Mutations at the interface of an antibody Fv with a Mucorales RlpA-like protein

The target is an RlpA-like double-psi beta-barrel protein from Mucorales, or possibly one domain of it: MRKRGGKSSGSTSGSFSGTGTWFIPSTEGGSEGACGGNNKDNAPIVAMNKEQYGDTSSKSQWCGKKLKITSGGKSTTATVTDACPECKKGDLDLTTAVFKKLGDLDKGVLDITWEVAGDD

The starting binder is an antibody Fv: VH: QVQLQQSGAEVKKPGESLKISCEASGYNLAHLYVGWVRQMPGKGLEWMGIINVSRGKKRYSPPFQGQVTITADRSITTAYLEWSSLKASDTAMYYCARLWVIDNQYGFDPWGQGTLVTVSS VL: DIQMTQSPDSLAVSLGERATINCESSQTLYDEDDDENTLAWYQQKPGQPPKLLISWNSPHLSGVPDRFSGSGSGTSFTLTISSLQAEDVAVYYCQQYLDGYWTFGQGTRLEIK

Here is the predicted structure of the unmutated complex.
């Protein structure tokens, strides 16, 4: 991991960039996310990449945080409730409710930037 | 364009195992969902379950939970449907189909060509 | 569990005439958050895989003739073929997708009278 905590304000602060994809929680065999709740398909939910989430068998410090996610000049907010083991640092997996506020679902992927919502 | 190619027809005896495949090719496979649908002879379509090929996460229709196993190999964008012990009542056509967004609505498109499974003593 | 019931089980319609196929769900398919109904229609011609015709009110599915239209709301939905053609001989299925179980109706067989 190239980025160290501390100097860049720790693991949950700052601005990040990566790829946004979409997913449908109901396909996850019971909808329970890594954060322990049940994810609804139409909820404003994000699955955090494994590198930032940490141990995907445990509740992360990211769980419950609202993110401001931006792509192509559009922004929306979503809550971290799950982990994406296949995603790289900076990547987020978005419910379709979130993804469609940022771009067309049939594109499959978006270039995104994101940060914790409410940070100045 | 996504295309789905299923493995060929199977003739089996009761009690034998079987694993059939559905290989996806084309663009935008980063979040590929594949559903499996059974059609018994002269009957309608029955949704069996769905798998996210990239993550391996899956959901079964309740009548099929514990009756079949759905798996995937993301390195070759392939989904599988597997029986550990076939029954004569498993005789059917089996389709795979991709779940996708069409004009901001969900639907299964495209469909594979089908795999006919015949189980007879 | 959402149950899907189609009517009639089969029908015969003369070429050029209007065909109407009904689909009823055991509970509302309306998604208030998206202001949309969560229902799709499929066509399966003899010897072929199913083909998606309509996902709720999608105005332009590629390769689907304009004579196919869907309507309805809540628990009652209709597929209409405004002027039946010979190539429309098929079994038609509705499918709900509100609860993540993707449940099909039992099908309606359409024939030329």
């Amino acid at each position: 991991m190239r980025k160290r905590g501390g100097k860049s304000s720790g693991s949950t602060s700052g601005s990040f960039s990566g790829t946004g994809t979409w997913f449908i929680p109901s396909t996850e065999g019971g909808s329970e996310g890594a954060c322990g709740g049940n994810n609804k398909d139409n909820a404003p939910i994000v699955a955090m990449n494994k590198e930032q989430y940490g141990d995907t068998s445990s509740k992360s410090q990211w769980c419950g945080k609202k993110l401001k996610i931006t792509s192509g000049g559009k922004s929306t907010t979503a809550t971290v409730t799950d982990a994406c083991p296949e995603c790289k640092k900076g990547d987020l997996d978005l419910t379709t409710a979130v993804f469609k506020k940022l771009g067309d679902l049939d594109k499959g992927v978006l270039d995104i930037t994101w940060e914790v919502a409410g940070d100045d | 364009q996504v295309q789905l190619q299923q493995s060929g027809a199977e003739v089996k005896k009761p009690g034998e195992s079987l694993k059939i495949s559905c290989e996806a090719s084309g663009y935008n496979l980063a979040h590929l969902y594949v559903g499996w649908v059974r059609q018994m002879p002269g009957k309608g379509l029955e949704w069996m379950g769905i798998i996210n090929v990239s993550r391996g996460k899956k959901r079964y229709s309740p009548p099929f939970q514990g009756q079949v196993t759905i798996t995937a190999d993301r390195s070759i964008t392939t989904a599988y449907l597997e029986w550990s012990s076939l029954k004569a009542s498993d005789t059917a056509m089996y389709y795979c189909a991709r779940l996708w967004v069409i004009d901001n609505q969900y639907g299964f498109d495209p469909w594979g060509q089908g795999t006919l499974v015949t189980v007879s003593s | 569990d959402i149950q899907m019931t189609q009517s009639p089980d089969s029908l015969a319609v003369s070429l050029g005439e209007r065909a109407t196929i009904n689909c009823e769900s055991s509970q509302t398919l309306y998604d208030e958050d998206d202001d949309e109904n969560t229902l799709a229609w499929y066509q399966q011609k003899p010897g072929q895989p199913p083909k998606l015709l309509i996902s709720w009110n999608s105005p332009h599915l590629s390769g689907v003739p304009d004579r196919f239209s869907g309507s309805g709301s809540g628990t009652s939905f209709t597929l209409t073929i405004s002027s039946l053609q010979a190539e429309d001989v098929a079994v038609y299925y509705c499918q709900q997708y509100l609860d993540g179980y993707w449940t099909f109706g039992q099908g309606t067989r359409l024939e030329i009278k």

The site centres on target Trp22, in a strand, and Ile24, in a loop, with acidic Glu28, Glu86, Asp93 and Asp106 also within the binder's reach. Binder residues carry the label VH or VL, and unlabelled residues are the target's; numbering is sequential along each chain. All structures and changes in binding are computational predictions, untested at the bench. Each mutant is built on and compared with the baseline, the best design so far.

The first mutant has isoleucine in place of VH Tyr33 and tyrosine in place of VH Asn104, and predicted affinity falls sharply. VH Tyr33, in CDR-H1, lies against Trp22, Ile24 and Thr27 and hydrogen-bonds to the Ile24 backbone, whereas VH Asn104 in CDR-H3 has no stable partner. The mutant cannot be placed reliably, so blaming the lost tyrosine is an inference.

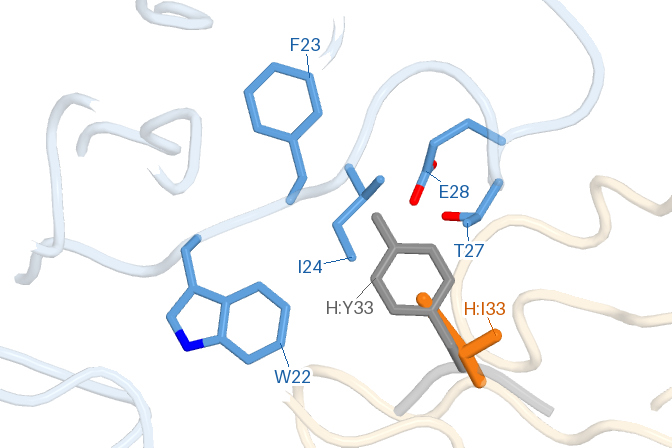
Isoleucine (orange) in place of VH Tyr33 (gray), with target Trp22, Ile24 and Thr27 (blue). Dashes in these pictures mark polar contacts in a single prediction; the discussion ignores those that don't recur across predictions.

Phenylalanine in place of VH Tyr33, valine in place of VH Lys58, arginine in place of VH Trp100 and lysine in place of VH Val101 are together predicted to be strongly deleterious. No dependable complex emerges. VH Lys58 only grazes the target, but in CDR-H3, VH Trp100 meets Asp106 and VH Val101 meets Trp22 and Leu105. Charge on that nonpolar patch may be costly, as may losing the tyrosine hydroxyl.

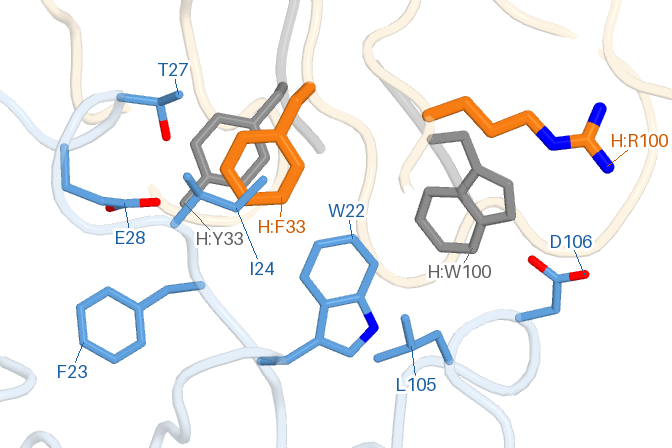
Phenylalanine in place of VH Tyr33 and arginine in place of VH Trp100, with Trp22, Ile24 and Asp106.

Asparagine in place of VH His31 is predicted to be neutral. This CDR-H1 position keeps its contacts with Trp22 and Gly108 and adds a hydrogen bond to the Trp22 backbone, perhaps merely replacing one to water. The mutation is not retained.

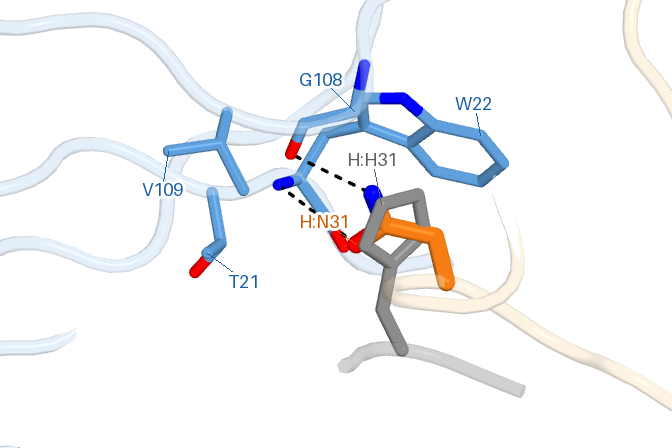
Asparagine in place of VH His31, with Trp22 and Gly108.

With tryptophan in place of VH Tyr33 and threonine in place of VH Ser54, the modelled interaction gets much weaker. VH Ser54, in CDR-H2, only brushes Glu86, so the likelier cause is the tryptophan, bulkier than tyrosine and lacking its hydroxyl. The mutant's placement is too uncertain to confirm this.

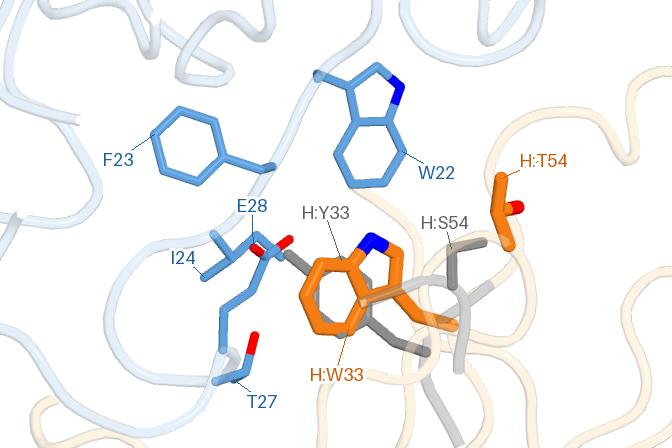
Tryptophan in place of VH Tyr33 and threonine in place of VH Ser54, with Trp22, Ile24 and Thr27.

Glycine in place of VH Asn28 leaves predicted affinity about level. A marginal CDR-H1 contact with Asp106 and Lys107 disappears, while VH Asn104 gains a hydrogen bond to Lys100. The baseline stands.

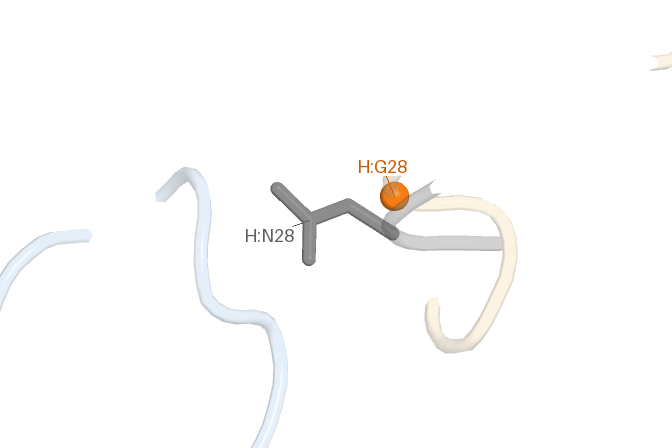
Glycine in place of VH Asn28, with the old binder superposed on the new pose.

The predicted effect of tyrosine in place of VH Arg55 and glutamine in place of VH Tyr106 is strongly negative. In the baseline, VH Arg55 of CDR-H2 forms a salt bridge with Asp93, and VH Tyr106 of CDR-H3 covers Ile24 and hydrogen-bonds to Thr96. Losing either the charge or the ring could explain why no clear binding mode remains.

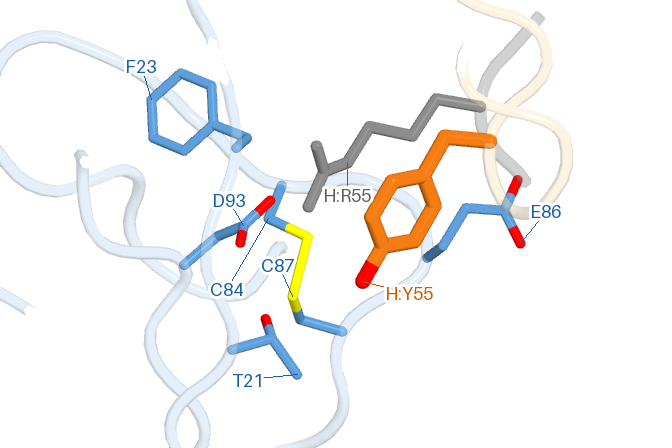
Tyrosine in place of VH Arg55, with Phe23, Glu86 and Asp93.

Predicted affinity falls steeply with glutamate in place of VH Tyr106 and histidine in place of VL Asp33. The latter, in CDR-L1, scarcely reaches Asn42 to begin with. A carboxylate is plausibly a poor neighbour for nonpolar Ile24, though the mutant yields no trustworthy structure.

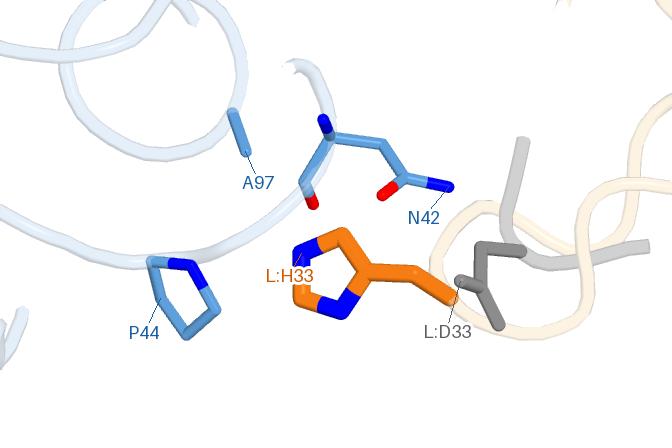
Histidine in place of VL Asp33, with Asn42 and Pro44.

The next mutant combines asparagine in place of VH His31, arginine in place of VH Asn52, phenylalanine in place of VH Tyr106 and tyrosine in place of VL Asp33. Predicted affinity rises greatly, and this becomes the baseline. Where VH Asn52 had no lasting contact, the CDR-H2 arginine forms salt bridges with Glu28 and Asp93, lies against Phe23 and hydrogen-bonds to the Trp22 backbone, as does VH Asn31. VL Tyr33 spreads across the loop residues Lys40, Asn42, Ala43 and Pro44. VH Phe106 gives up Thr96 but keeps Ile24.

Elsewhere, VH Lys57 pairs with Glu86, VH Arg98 pairs with Asp106, and VH Val101 reaches Thr96. The arginine's charge and the tyrosine's broad face seem the likeliest contributors, but neither is tested alone.

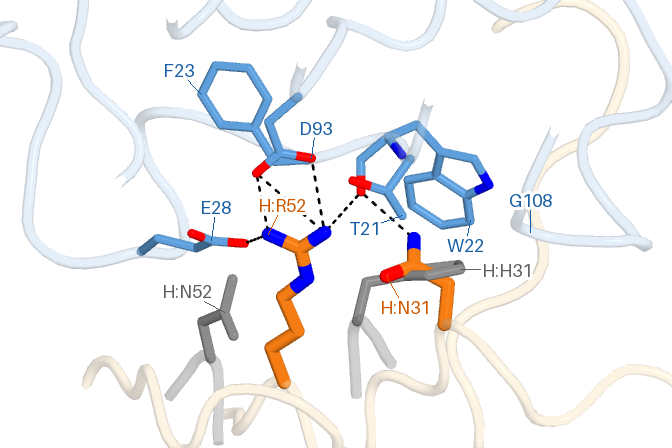
Asparagine in place of VH His31 and arginine in place of VH Asn52, with Trp22, Phe23, Glu28 and Asp93.

Valine in place of VH Ile50 has essentially no predicted effect and is not kept. Both side chains just skim Thr27 from CDR-H2, so the extra carbon appears dispensable.

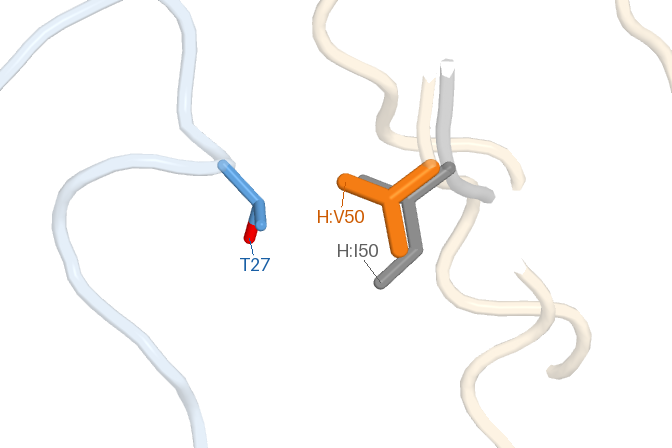
Valine in place of VH Ile50, with Thr27.

Proline in place of VH Lys58, serine in place of VH Leu99, and methionine in place of both VH Asn104 and VH Phe106 make the modelled interaction far weaker. VH Met104 adds Asn42 and Thr96 to its Lys100 contact, and VH Met106 still meets Ile24. However, VH Ser99 loses Ile24, VH Pro58 loses a faint contact with Thr27 and Gly29, and the salt bridges of VH Lys57 and VH Arg98 vanish. Poorer cover of Ile24 or a proline-distorted CDR-H2 could be responsible.

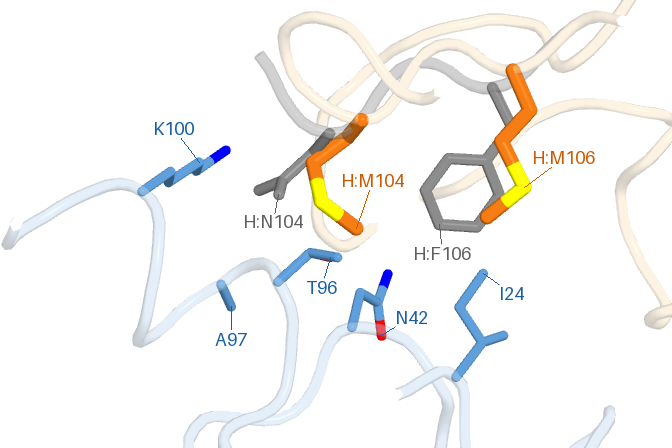
Methionine in place of VH Asn104 and VH Phe106, with Ile24, Asn42, Thr96 and Lys100.

Methionine in place of VH Tyr33, paired with serine in place of VL Tyr33, is predicted to be highly deleterious. The methionine retains Trp22 but loses Thr27 and the hydrogen bond to Ile24. The serine hydrogen-bonds to Asn42 but leaves Lys40, Ala43 and Pro44 behind. Either missing tyrosine may account for the decline.

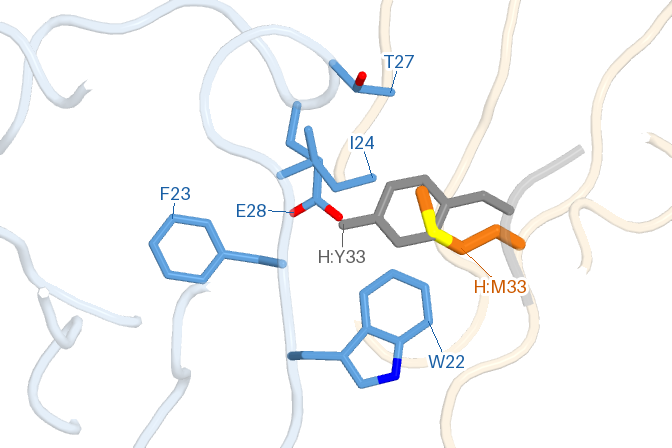
Methionine in place of VH Tyr33, with Trp22, Ile24 and Thr27.

With tyrosine in place of VH Leu99, predicted affinity falls. The ring still touches Ile24, but its CDR-H3 neighbours change partners: VH Arg98 loses Asp106 and VH Val101 loses Thr96, while VH Phe106 gains Trp22. The larger side chain may crowd the loop.

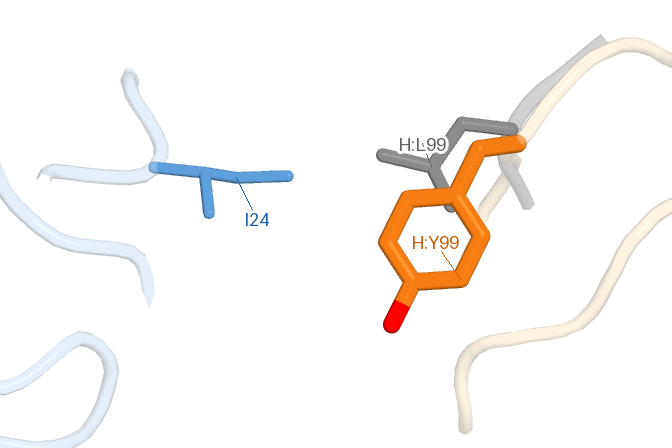
Tyrosine in place of VH Leu99, with Ile24.

Leucine in place of VL Tyr101 is predicted to be beneficial and joins the baseline. Neither residue at this CDR-L3 position makes consistent contact with the target, and elsewhere contacts with Lys107 and Ser26 are lost, so the interface does not explain the gain.

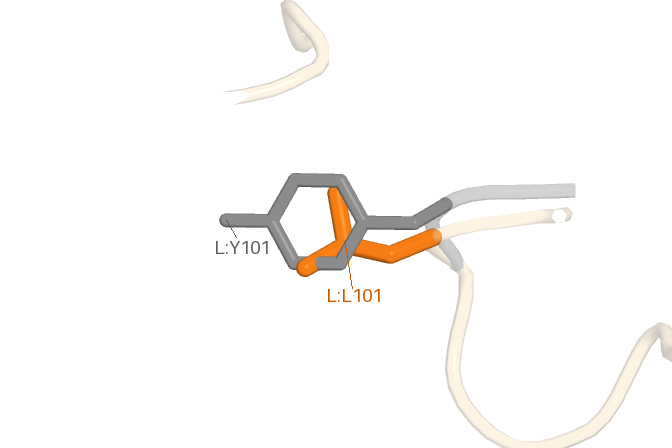
Leucine in place of VL Tyr101, with no target residue near enough to draw.

For glycine in place of VH Asn104 and glutamine in place of VL Thr38, the predicted effect is positive, and both are carried forward. The longer glutamine hydrogen-bonds from CDR-L1 to Asn42, which the threonine did not engage. Lys100 loses its hydrogen bond with VH Asn104 and its salt bridge with VL Asp34, while VH Trp100 gains a hydrogen bond to Asp106. Glycine may let CDR-H3 settle differently, but the contributions cannot be separated.

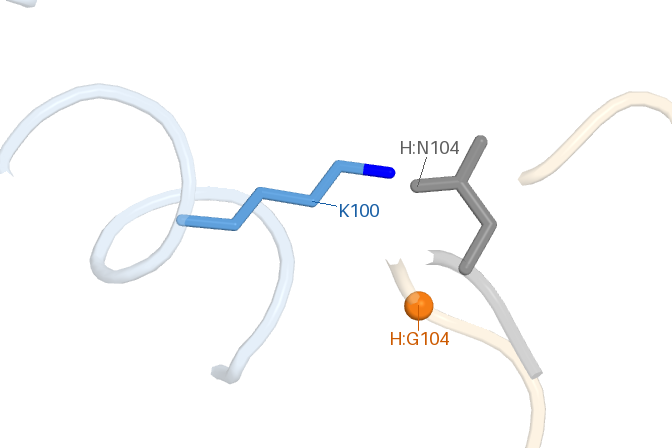
Glycine in place of VH Asn104, with Lys100.

With leucine in place of VH Asn31, phenylalanine in place of VH Tyr33, alanine in place of VH Trp100 and glutamine in place of VH Val101, the modelled interaction gets much weaker. The leucine and phenylalanine still touch Trp22, but the hydrogen bonds to the Trp22 and Ile24 backbones are gone. VH Ala100 loses Asp106; VH Gln101 bonds to it instead, abandoning Trp22 and Thr96. This again suggests a role for the VH Tyr33 hydroxyl, without isolating it.

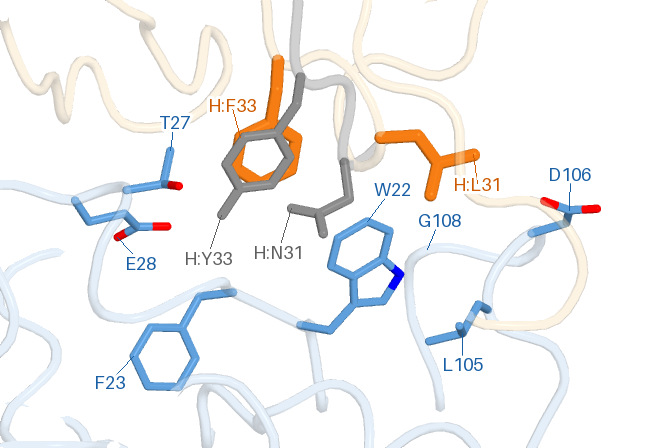
Leucine in place of VH Asn31 and phenylalanine in place of VH Tyr33, with Trp22, Asp106 and Gly108.

The best design overall, with predicted affinity far above that of the start, carries VH Asn31, VH Arg52, VH Gly104, VH Phe106, VL Tyr33, VL Gln38 and VL Leu101: VH: QVQLQQSGAEVKKPGESLKISCEASGYNLANLYVGWVRQMPGKGLEWMGIIRVSRGKKRYSPPFQGQVTITADRSITTAYLEWSSLKASDTAMYYCARLWVIDGQFGFDPWGQGTLVTVSS VL: DIQMTQSPDSLAVSLGERATINCESSQTLYDEYDDENQLAWYQQKPGQPPKLLISWNSPHLSGVPDRFSGSGSGTSFTLTISSLQAEDVAVYYCQQYLDGLWTFGQGTRLEIK

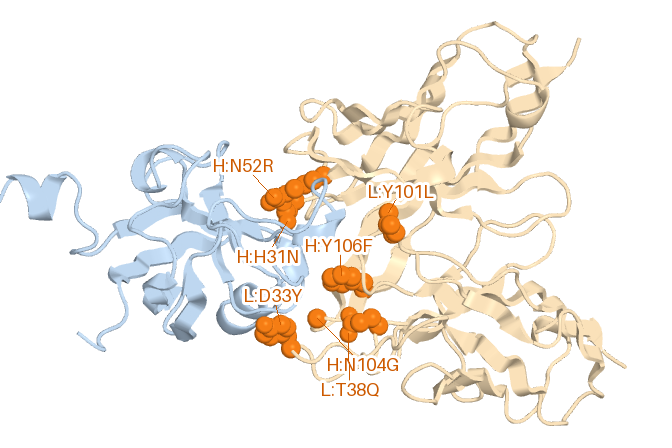
The final complex, with the target pale blue, the binder pale orange and the mutated side chains as orange spheres.

The predictions favor a binder that covers Trp22 and Ile24 while hydrogen-bonding to their backbones. That means tyrosine at VH 33, aliphatic residues at VH 99 and VH 101, and an aromatic ring at VH 106, whose hydroxyl seems optional. They also favor basic side chains at VH 52, VH 55 and VH 57 facing Glu28, Glu86 and Asp93, tryptophan at VH 100 beside Asp106, and tyrosine at VL 33 with glutamine at VL 38 along the Asn42 loop. VH 28, VH 31 and VH 50 tolerate the single mutations tried. Although the evidence comes mostly from combined mutations, the changes to avoid are replacing VH Tyr33, removing the charge at VH 55, enlarging VH Leu99, and putting polar or charged residues at VH 99, VH 101 or VH 106.